The target was an SCP2 domain-containing protein from a Gammaproteobacteria bacterium.

Target sequence: MKTEQLAKRSLQLEDSFRYNLLPEEPVTFQFIFDSDDTFHLIANHEQFEFRPGIESPPTLTLWLDKHTTIWRLLEGTLDGMTAFMAGQYRADGNIVLSQLLLYLFQSPQALLAHEIKD

Starting minibinder: MSEFEYLMEKAERYADALEVLVKEEEKILAEEGLSDEEKEKLEKYVGISDEDVKEFRKTKFEEDNEDKLKKMFKKLWKRLEEYLVFIEEFLNQ

In silico complex, binder last:
Amino acid sequence: MKTEQLAKRSLQLEDSFRYNLLPEEPVTFQFIFDSDDTFHLIANHEQFEFRPGIESPPTLTLWLDKHTTIWRLLEGTLDGMTAFMAGQYRADGNIVLSQLLLYLFQSPQALLAHEIKD
Amino acid sequence: MSEFEYLMEKAERYADALEVLVKEEEKILAEEGLSDEEKEKLEKYVGISDEDVKEFRKTKFEEDNEDKLKKMFKKLWKRLEEYLVFIEEFLNQ
């Protein structure tokens, strides 16, 4: 994704950012796609930014099928467990951080999905 | 690696993470500012999580158990998610 498109996504998610789940030290989530351009999220307890390309070394790497999958996961319109079980993404690195990523940008819809019991 | 083997490898990592949280219960309960209601809720979540981890670890990893193990993984996933939400609520006091 181009820098301008990533900036638009950052603005869309800014109001939902749950900064207090993150440490002072920056963490980097690298997103690698089957056929889409790579980008990453860098964040700490104050701010976040989506940037094009690779940050080496990242704290955590996610492999996803396509760009829309990560945006839907972060927005809460795609259930993380469902996507993971369907093979739409894989994660390597700290398992708590991989789970925390799915919660970092809470919306009212994502909160309701979390509270629904089986 | 098969899709099932990958899922079970991740399930083990979820169980490991939840096991740490269960062990930290006494430390969390000793923190100032938790209401009696919050303490009771935390104890319930920790107890359920401990039970789910123990059930997962006792279940044999084989194809005959695939559906059962996938259901257990979903429980472990949900328990970690619930715990992260719970901690975040305390930080927003």

All structures and outcomes here came from computational prediction, not from an assay.

The first step made two edits to the binder, Y6D and W77H. Tyr6, on helix 1, had rested against target Phe84 and Arg90 and hydrogen-bonded to the backbone of Ala91. Trp77, on helix 3, had lain among target Gly80, Met81, Phe84, Gln99 and Leu102. Honestly, the mutant looked like a big step backward in predicted binding. The model could not place it reliably, probably because smaller, more polar side chains covered that greasy surface poorly. The starting design remained the parent.

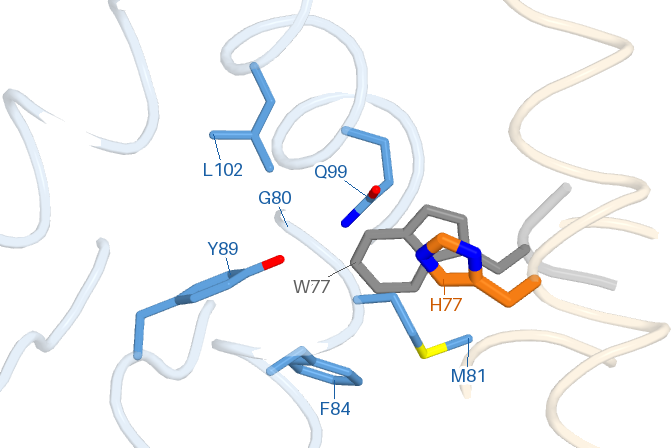
The W77H edit near target Met81, Phe84 and Gln99, with the old side chain gray, the new one orange and target residues blue. Throughout, dashed lines are the polar contacts of just the one model drawn; the text goes by what most predictions agree on, which may be fewer bonds.

The next step paired W77M, at that same tryptophan, with E82W, at a helix 3 glutamate that only grazed target His114. Given these edits, the model expected greatly diminished binding. Again no dependable complex emerged. Methionine is hydrophobic but may lack the breadth to stand in for an indole, though the added bulk at 82 could also have hurt.

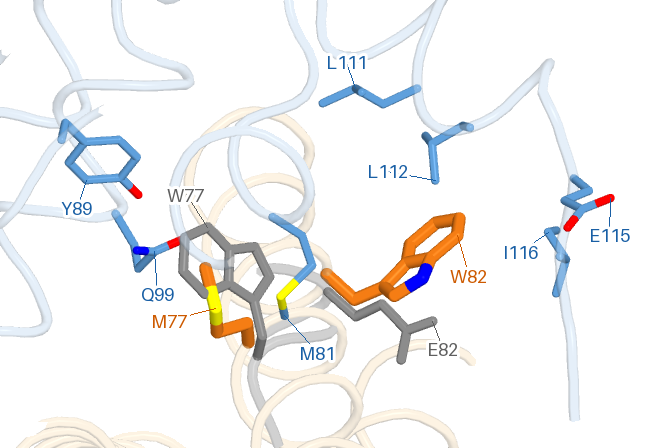
W77M and E82W, with target Met81, Gln99, Leu112 and Ile116.

Then came Y14H and E81N. Tyr14, on helix 1, had touched target Ile95 and hydrogen-bonded to Gln99, while Glu81, on helix 3, only brushed Gln99. Under these edits, predicted affinity moved upward. His14 kept the tyrosine's contacts, Asn81 hydrogen-bonded to target Gln99 and Tyr103, and binder Leu84 and Ile87 reached target Leu21. An amide, able to both donate and accept, plausibly suited those polar partners, but neither edit was tested alone. This became the parent.

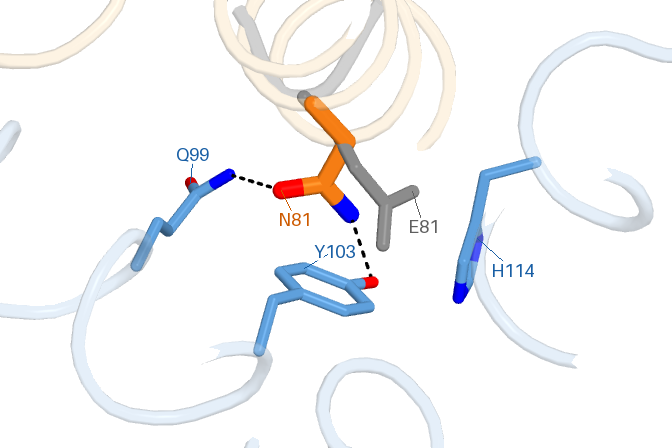
E81N, with target Gln99, Tyr103 and His114.

K70F and E89V both fell on helix 3, where Lys70 had leaned on target Met85 and Glu89 had no lasting partner. The double mutant looked like a major setback in predicted binding. Phe70 still met Met85 and Val89 found nothing, while binder Lys74 lost Met85, and Leu84 and Ile87 lost target Leu21. The ring may have nudged the helix out of position.

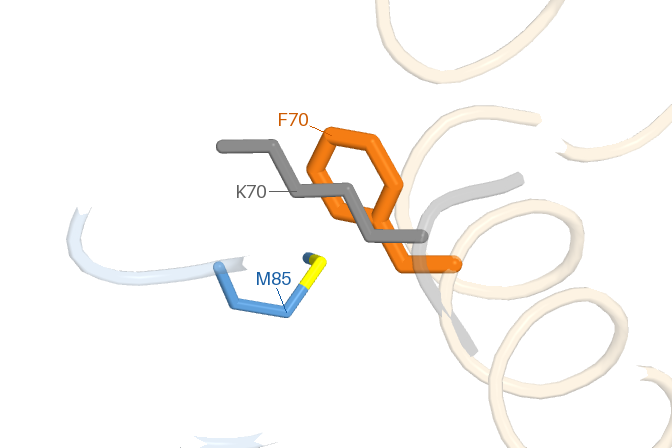
K70F beside target Met85.

The following step combined L84Q and N92S. Leu84, on helix 3, had nestled against target Leu21, Gln99 and Leu100, and Asn92, in the binder's tail, had hydrogen-bonded to target Asn20. The model expected much weaker binding. It settled on no convincing arrangement. A polar amide between leucines would be costly, and serine might not reach Asn20, so either edit could have been responsible.

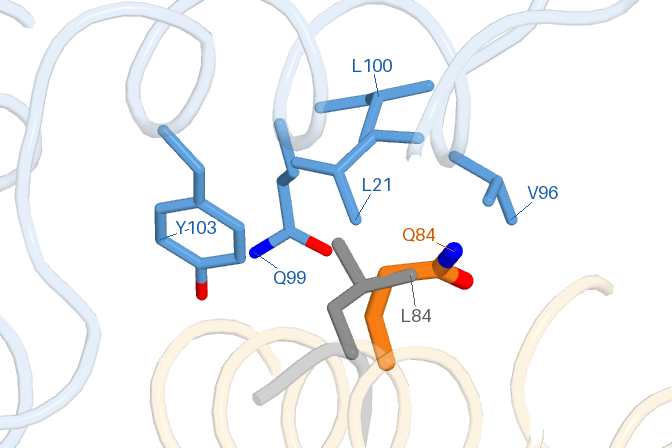
L84Q, with target Leu21, Gln99 and Leu100.

Y6E came with E88I. Tyr6 had engaged target Phe84, Arg90 and Ala91, while Glu88, on helix 3, had formed a salt bridge with target Arg18 and touched Leu21. Predicted affinity fell steeply. The binder shifted: Glu6 made no stable contact, Ile88 lay against target Leu21 and Tyr103, and binder Lys10 traded its hydrogen bond to the target's Ala91 backbone for one to that of Phe84. Losing the ring and the salt bridge together may have loosened both ends of the interface.

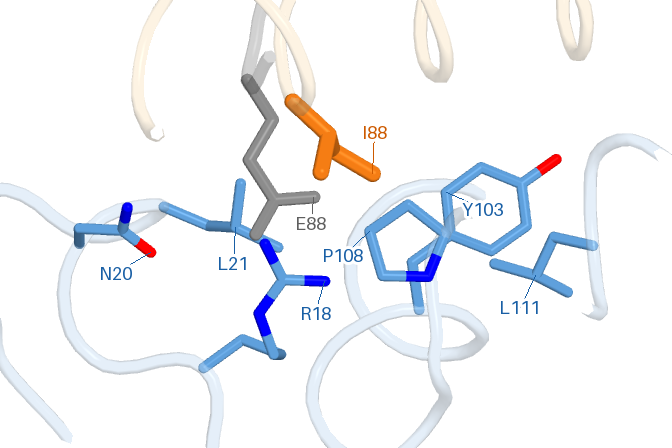
E88I, with target Arg18, Leu21 and Tyr103.

Y6K replaced the same tyrosine, this time alongside R13F, at a helix 1 arginine that had lain against target Ile95. Honestly, the prediction looked far poorer. The model could not dock the mutant with any certainty. Every charged replacement for Tyr6 had now fared badly, hinting that the ring mattered, though each had come with a second edit.

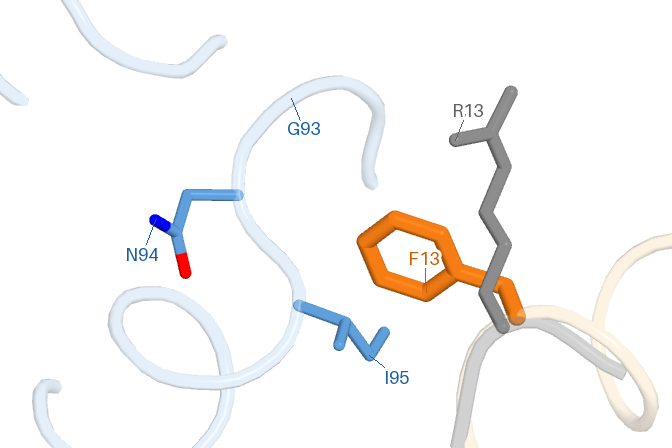
R13F, overlaid on the parent's pose, with target Gly93, Asn94 and Ile95.

L7D was made alone, at a helix 1 leucine that had sat against target Phe84 and Met85. Given L7D, the model expected sharply diminished binding. Asp7 scarcely reached Met85, binder Tyr6 lost target Arg90 and Ala91, and binder Lys74 lost Met85. A short carboxylate was presumably a poor partner for this nonpolar patch, and its neighbors suffered with it.

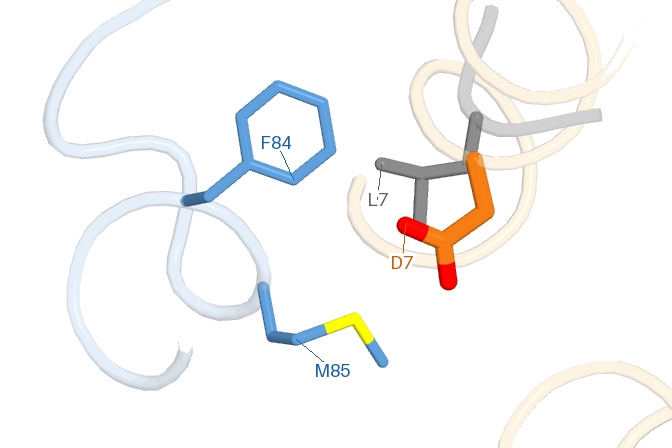
L7D, with target Phe84 and Met85.

K10L changed a helix 1 lysine that had run along target Phe84 and hydrogen-bonded to the Ala91 backbone. Under K10L, computed affinity dropped a long way. No trustworthy pose was found. Leucine removed the amine, but it also put a shorter, branched shape where a long, flexible chain had fitted, and shape may have been the problem.

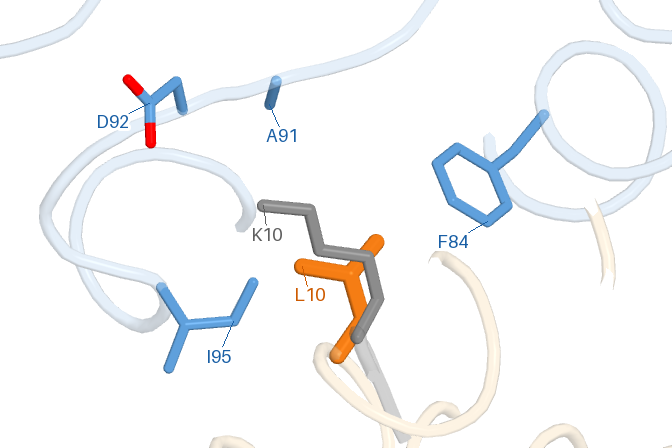
K10L, with target Phe84, Ala91 and Ile95.

A17G removed a helix 1 methyl group that had lightly touched target Ile95 and Val96. The mutant looked like a step backward in predicted binding. Gly17 kept only a faint contact with Val96, and binder Lys74 lost target Met85. Glycine's poor helix propensity may have mattered as much as the lost packing.

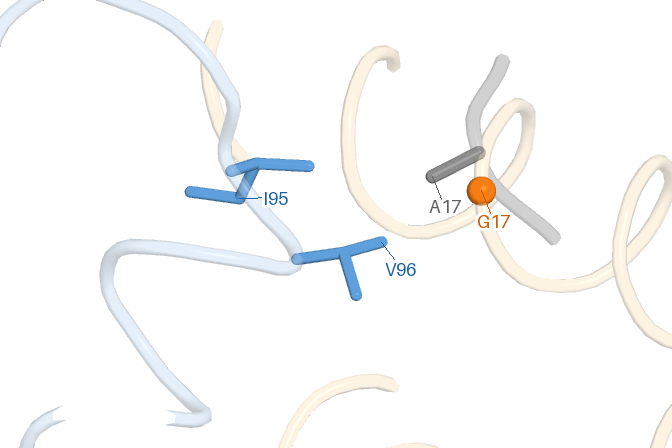
A17G, with target Ile95 and Val96.

The next step made K78E and I87L on helix 3, where Lys78 had touched target Ile116 and Ile87 had touched target Leu21. The model expected essentially unaltered binding. Glu78 lay against target Met81 instead, and Leu87 kept Leu21. Position 78 apparently did not need a positive charge. The parent was kept.

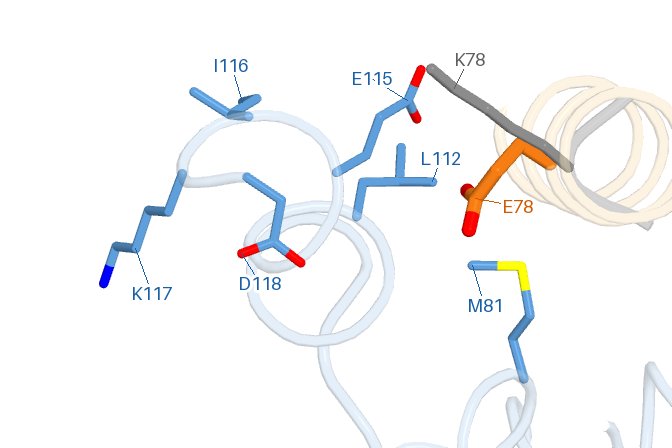
K78E, with target Met81, Ile116 and Asp118.

K10M and I87Y revisited the lysine contacting target Phe84 and Ala91 and the isoleucine beside target Leu21. Predicted affinity hardly moved. Met10 lost the hydrogen bond but covered Phe84 and target Ile95. Tyr87 found no regular partner, and binder Trp77 and Asn81 lost hydrogen bonds to target Gln99. Set against K10L, this suggested that a long, unbranched chain mattered more at 10 than charge. The parent stayed.

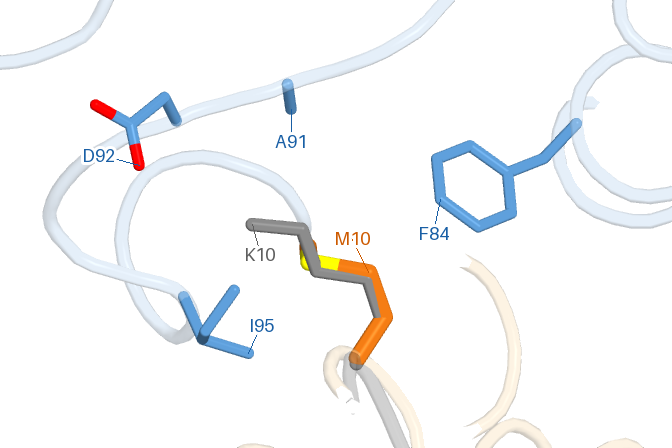
K10M, with target Phe84, Ala91 and Ile95.

E3D shortened a helix 1 glutamate that had just skimmed target Met85. Honestly, the prediction looked like a wash. Asp3 formed a salt bridge with target Arg90, but an ion pair at the edge of an interface probably gains little over hydration. The edit was not carried forward.

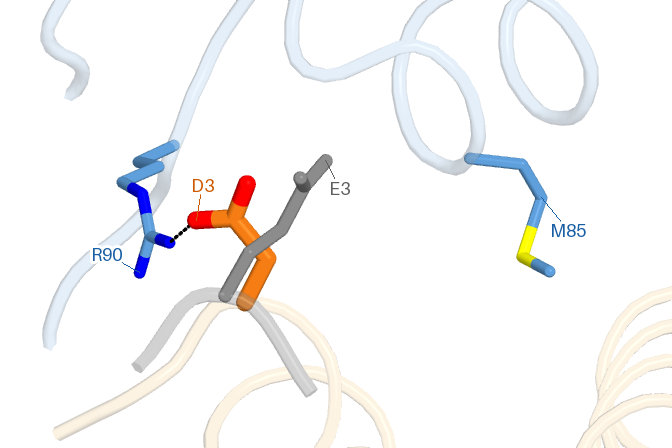
E3D, with target Met85 and Arg90.

K41E, at a helix 2 lysine with no persistent target contact, was paired with W77H. In this parent, Trp77 filled its usual site and also hydrogen-bonded through its backbone to target Gln99. The model expected severely diminished binding. The complex was again poorly defined. Since Lys41 contributed no contact, the lost indole was the likelier cause, consistent with both earlier replacements.

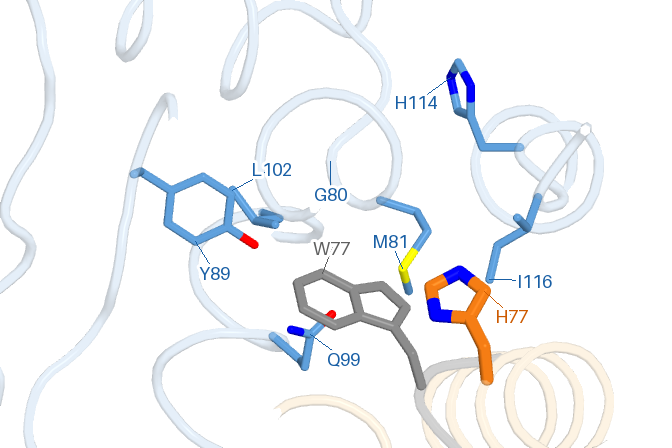
W77H, with target Gly80, Met81, Gln99 and Leu102.

E88I was next combined with L91R. Glu88 had paired with target Arg18 and touched Leu21, while Leu91, also on helix 3, had only grazed target Asn20 and Leu21. Computed affinity stayed about level. Ile88 rested against target Arg18, Leu21 and Leu111, Arg91 found no partner, and binder Tyr45 and Arg79 reached the target's tail, while binder Leu84 and Ile87 lost Leu21. The salt bridge thus seemed replaceable, which pointed toward Y6E in the earlier pairing. The parent was retained.

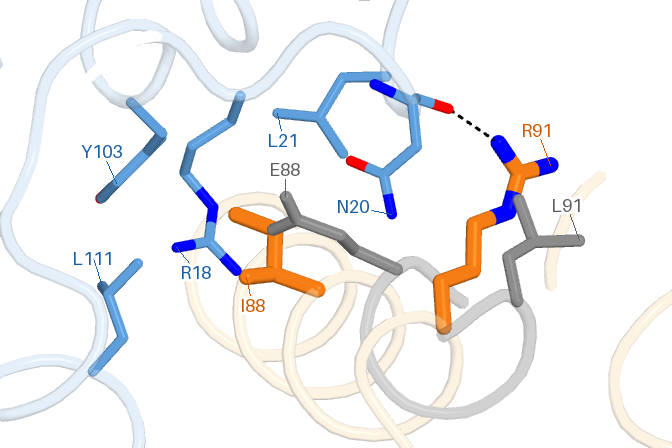
E88I and L91R, with target Arg18, Leu21 and Leu111.

K78Q, on its own, neutralized the lysine lying against target Ile116. The mutant looked like an improvement in predicted binding. Gln78 touched the same residue, so the contacts did not explain the gain. Since glutamate had brought no benefit in its pairing, a neutral side chain may simply have sat more comfortably there. This became the parent.

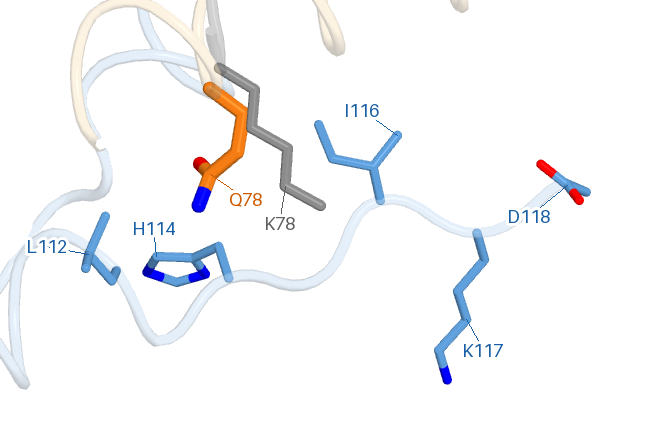
K78Q, with target His114, Ile116 and Asp118.

I48N, on helix 2, and K68E, on helix 3, changed residues that had made no consistent contact with the target. Given these edits, the model expected improved binding. Asn48 hydrogen-bonded to target Asp118, while Glu68 remained unengaged. Binder Trp77 gained target Leu102 and a hydrogen bond to Tyr103. On helix 1, Tyr6 and Leu7 left target Phe84, and Tyr6 gave up Ala91 for Gly87. The new polar contact and the resettling may both have helped, and the pair went forward as the parent.

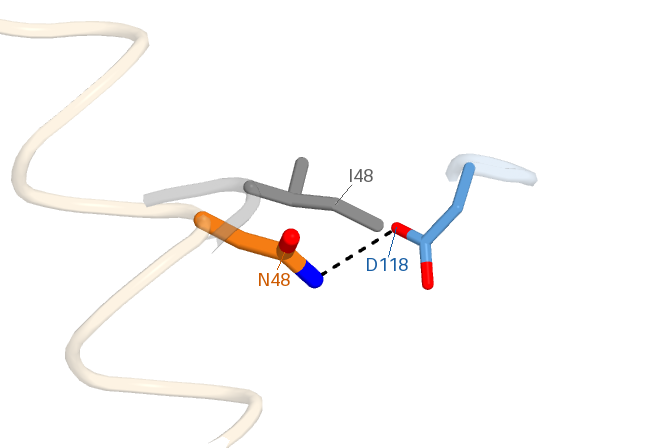
I48N beside target Asp118.

Y6F and L91A followed, with Tyr6 now resting only on target Gly87 and Leu91 holding no steady contact. Predicted affinity did not appreciably move. Phe6 stayed on Gly87, Ala91 remained free, and binder Ala17 picked up target Ile95. With the ring preserved, the hydroxyl appeared dispensable in this pose. The parent was unchanged.

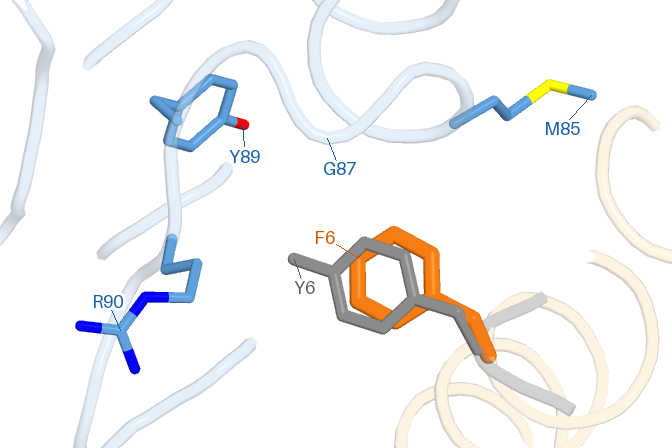
Y6F, with target Met85, Gly87 and Arg90.

E88Y replaced the glutamate that bridged to target Arg18 and touched Asn20 and Leu21. Honestly, the mutant looked like a large step backward in predicted binding. Tyr88 contacted all of these and target Pro108, but the salt bridge was gone, and binder Asn92 traded its packing and backbone hydrogen bond at Asn20 for a different hydrogen bond there. Because isoleucine had once been tolerated, the ring's bulk seemed a better explanation than lost charge alone.

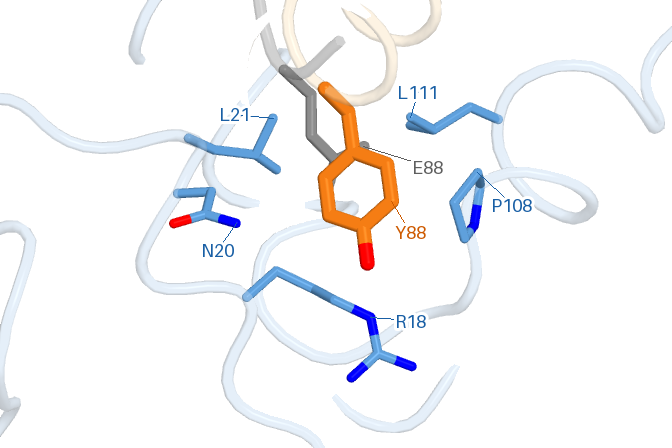
E88Y, with target Arg18, Asn20, Leu21 and Pro108.

The best design carried Y14H, I48N, K68E, K78Q and E81N. It was predicted to bind far better than the start, with a confidently modelled interface.

Final minibinder: MSEFEYLMEKAERHADALEVLVKEEEKILAEEGLSDEEKEKLEKYVGNSDEDVKEFRKTKFEEDNEDELKKMFKKLWQRLNEYLVFIEEFLNQ

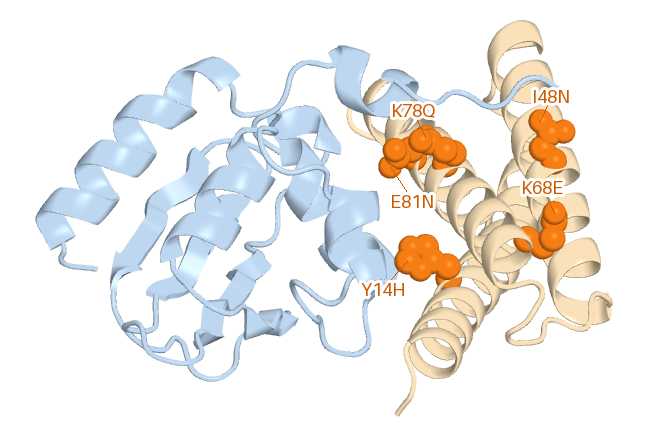
The whole final complex, with the target pale blue, the binder pale orange and side chains differing from the start as orange spheres.

Overall, the predictions favored a hydrophobic center built on binder Trp77, set among target Gly80, Met81, Phe84, Gln99 and Leu102. Around it, binder Phe73 covered target Phe84 and Met85, Leu7 met Met85, Leu80 met Ile95 and Val96, and Leu84 met Leu100 and Leu111. On binder helix 1, they favored an aromatic ring at 6, a long unbranched chain at 10 and alanine over glycine at 17.

Beside that center, they favored neutral polar binder residues: His14 and Asn81 for target Gln99, with Asn81 also reaching Tyr103, and Gln78 and Asn48 for the target's tail at Ile116 and Asp118. Of these, only Gln78 was tested alone. Glutamate at binder position 88 suited target Arg18, although isoleucine could serve in one pairing, and positions 3, 87 and 91 tolerated the changes tried.

The clearest things to avoid were aspartate at binder position 7, leucine at 10 and tyrosine at 88. On the weaker evidence of paired edits, the predictions also argued against replacing Trp77, charging position 6, making 84 polar or putting a ring at 13 or 70.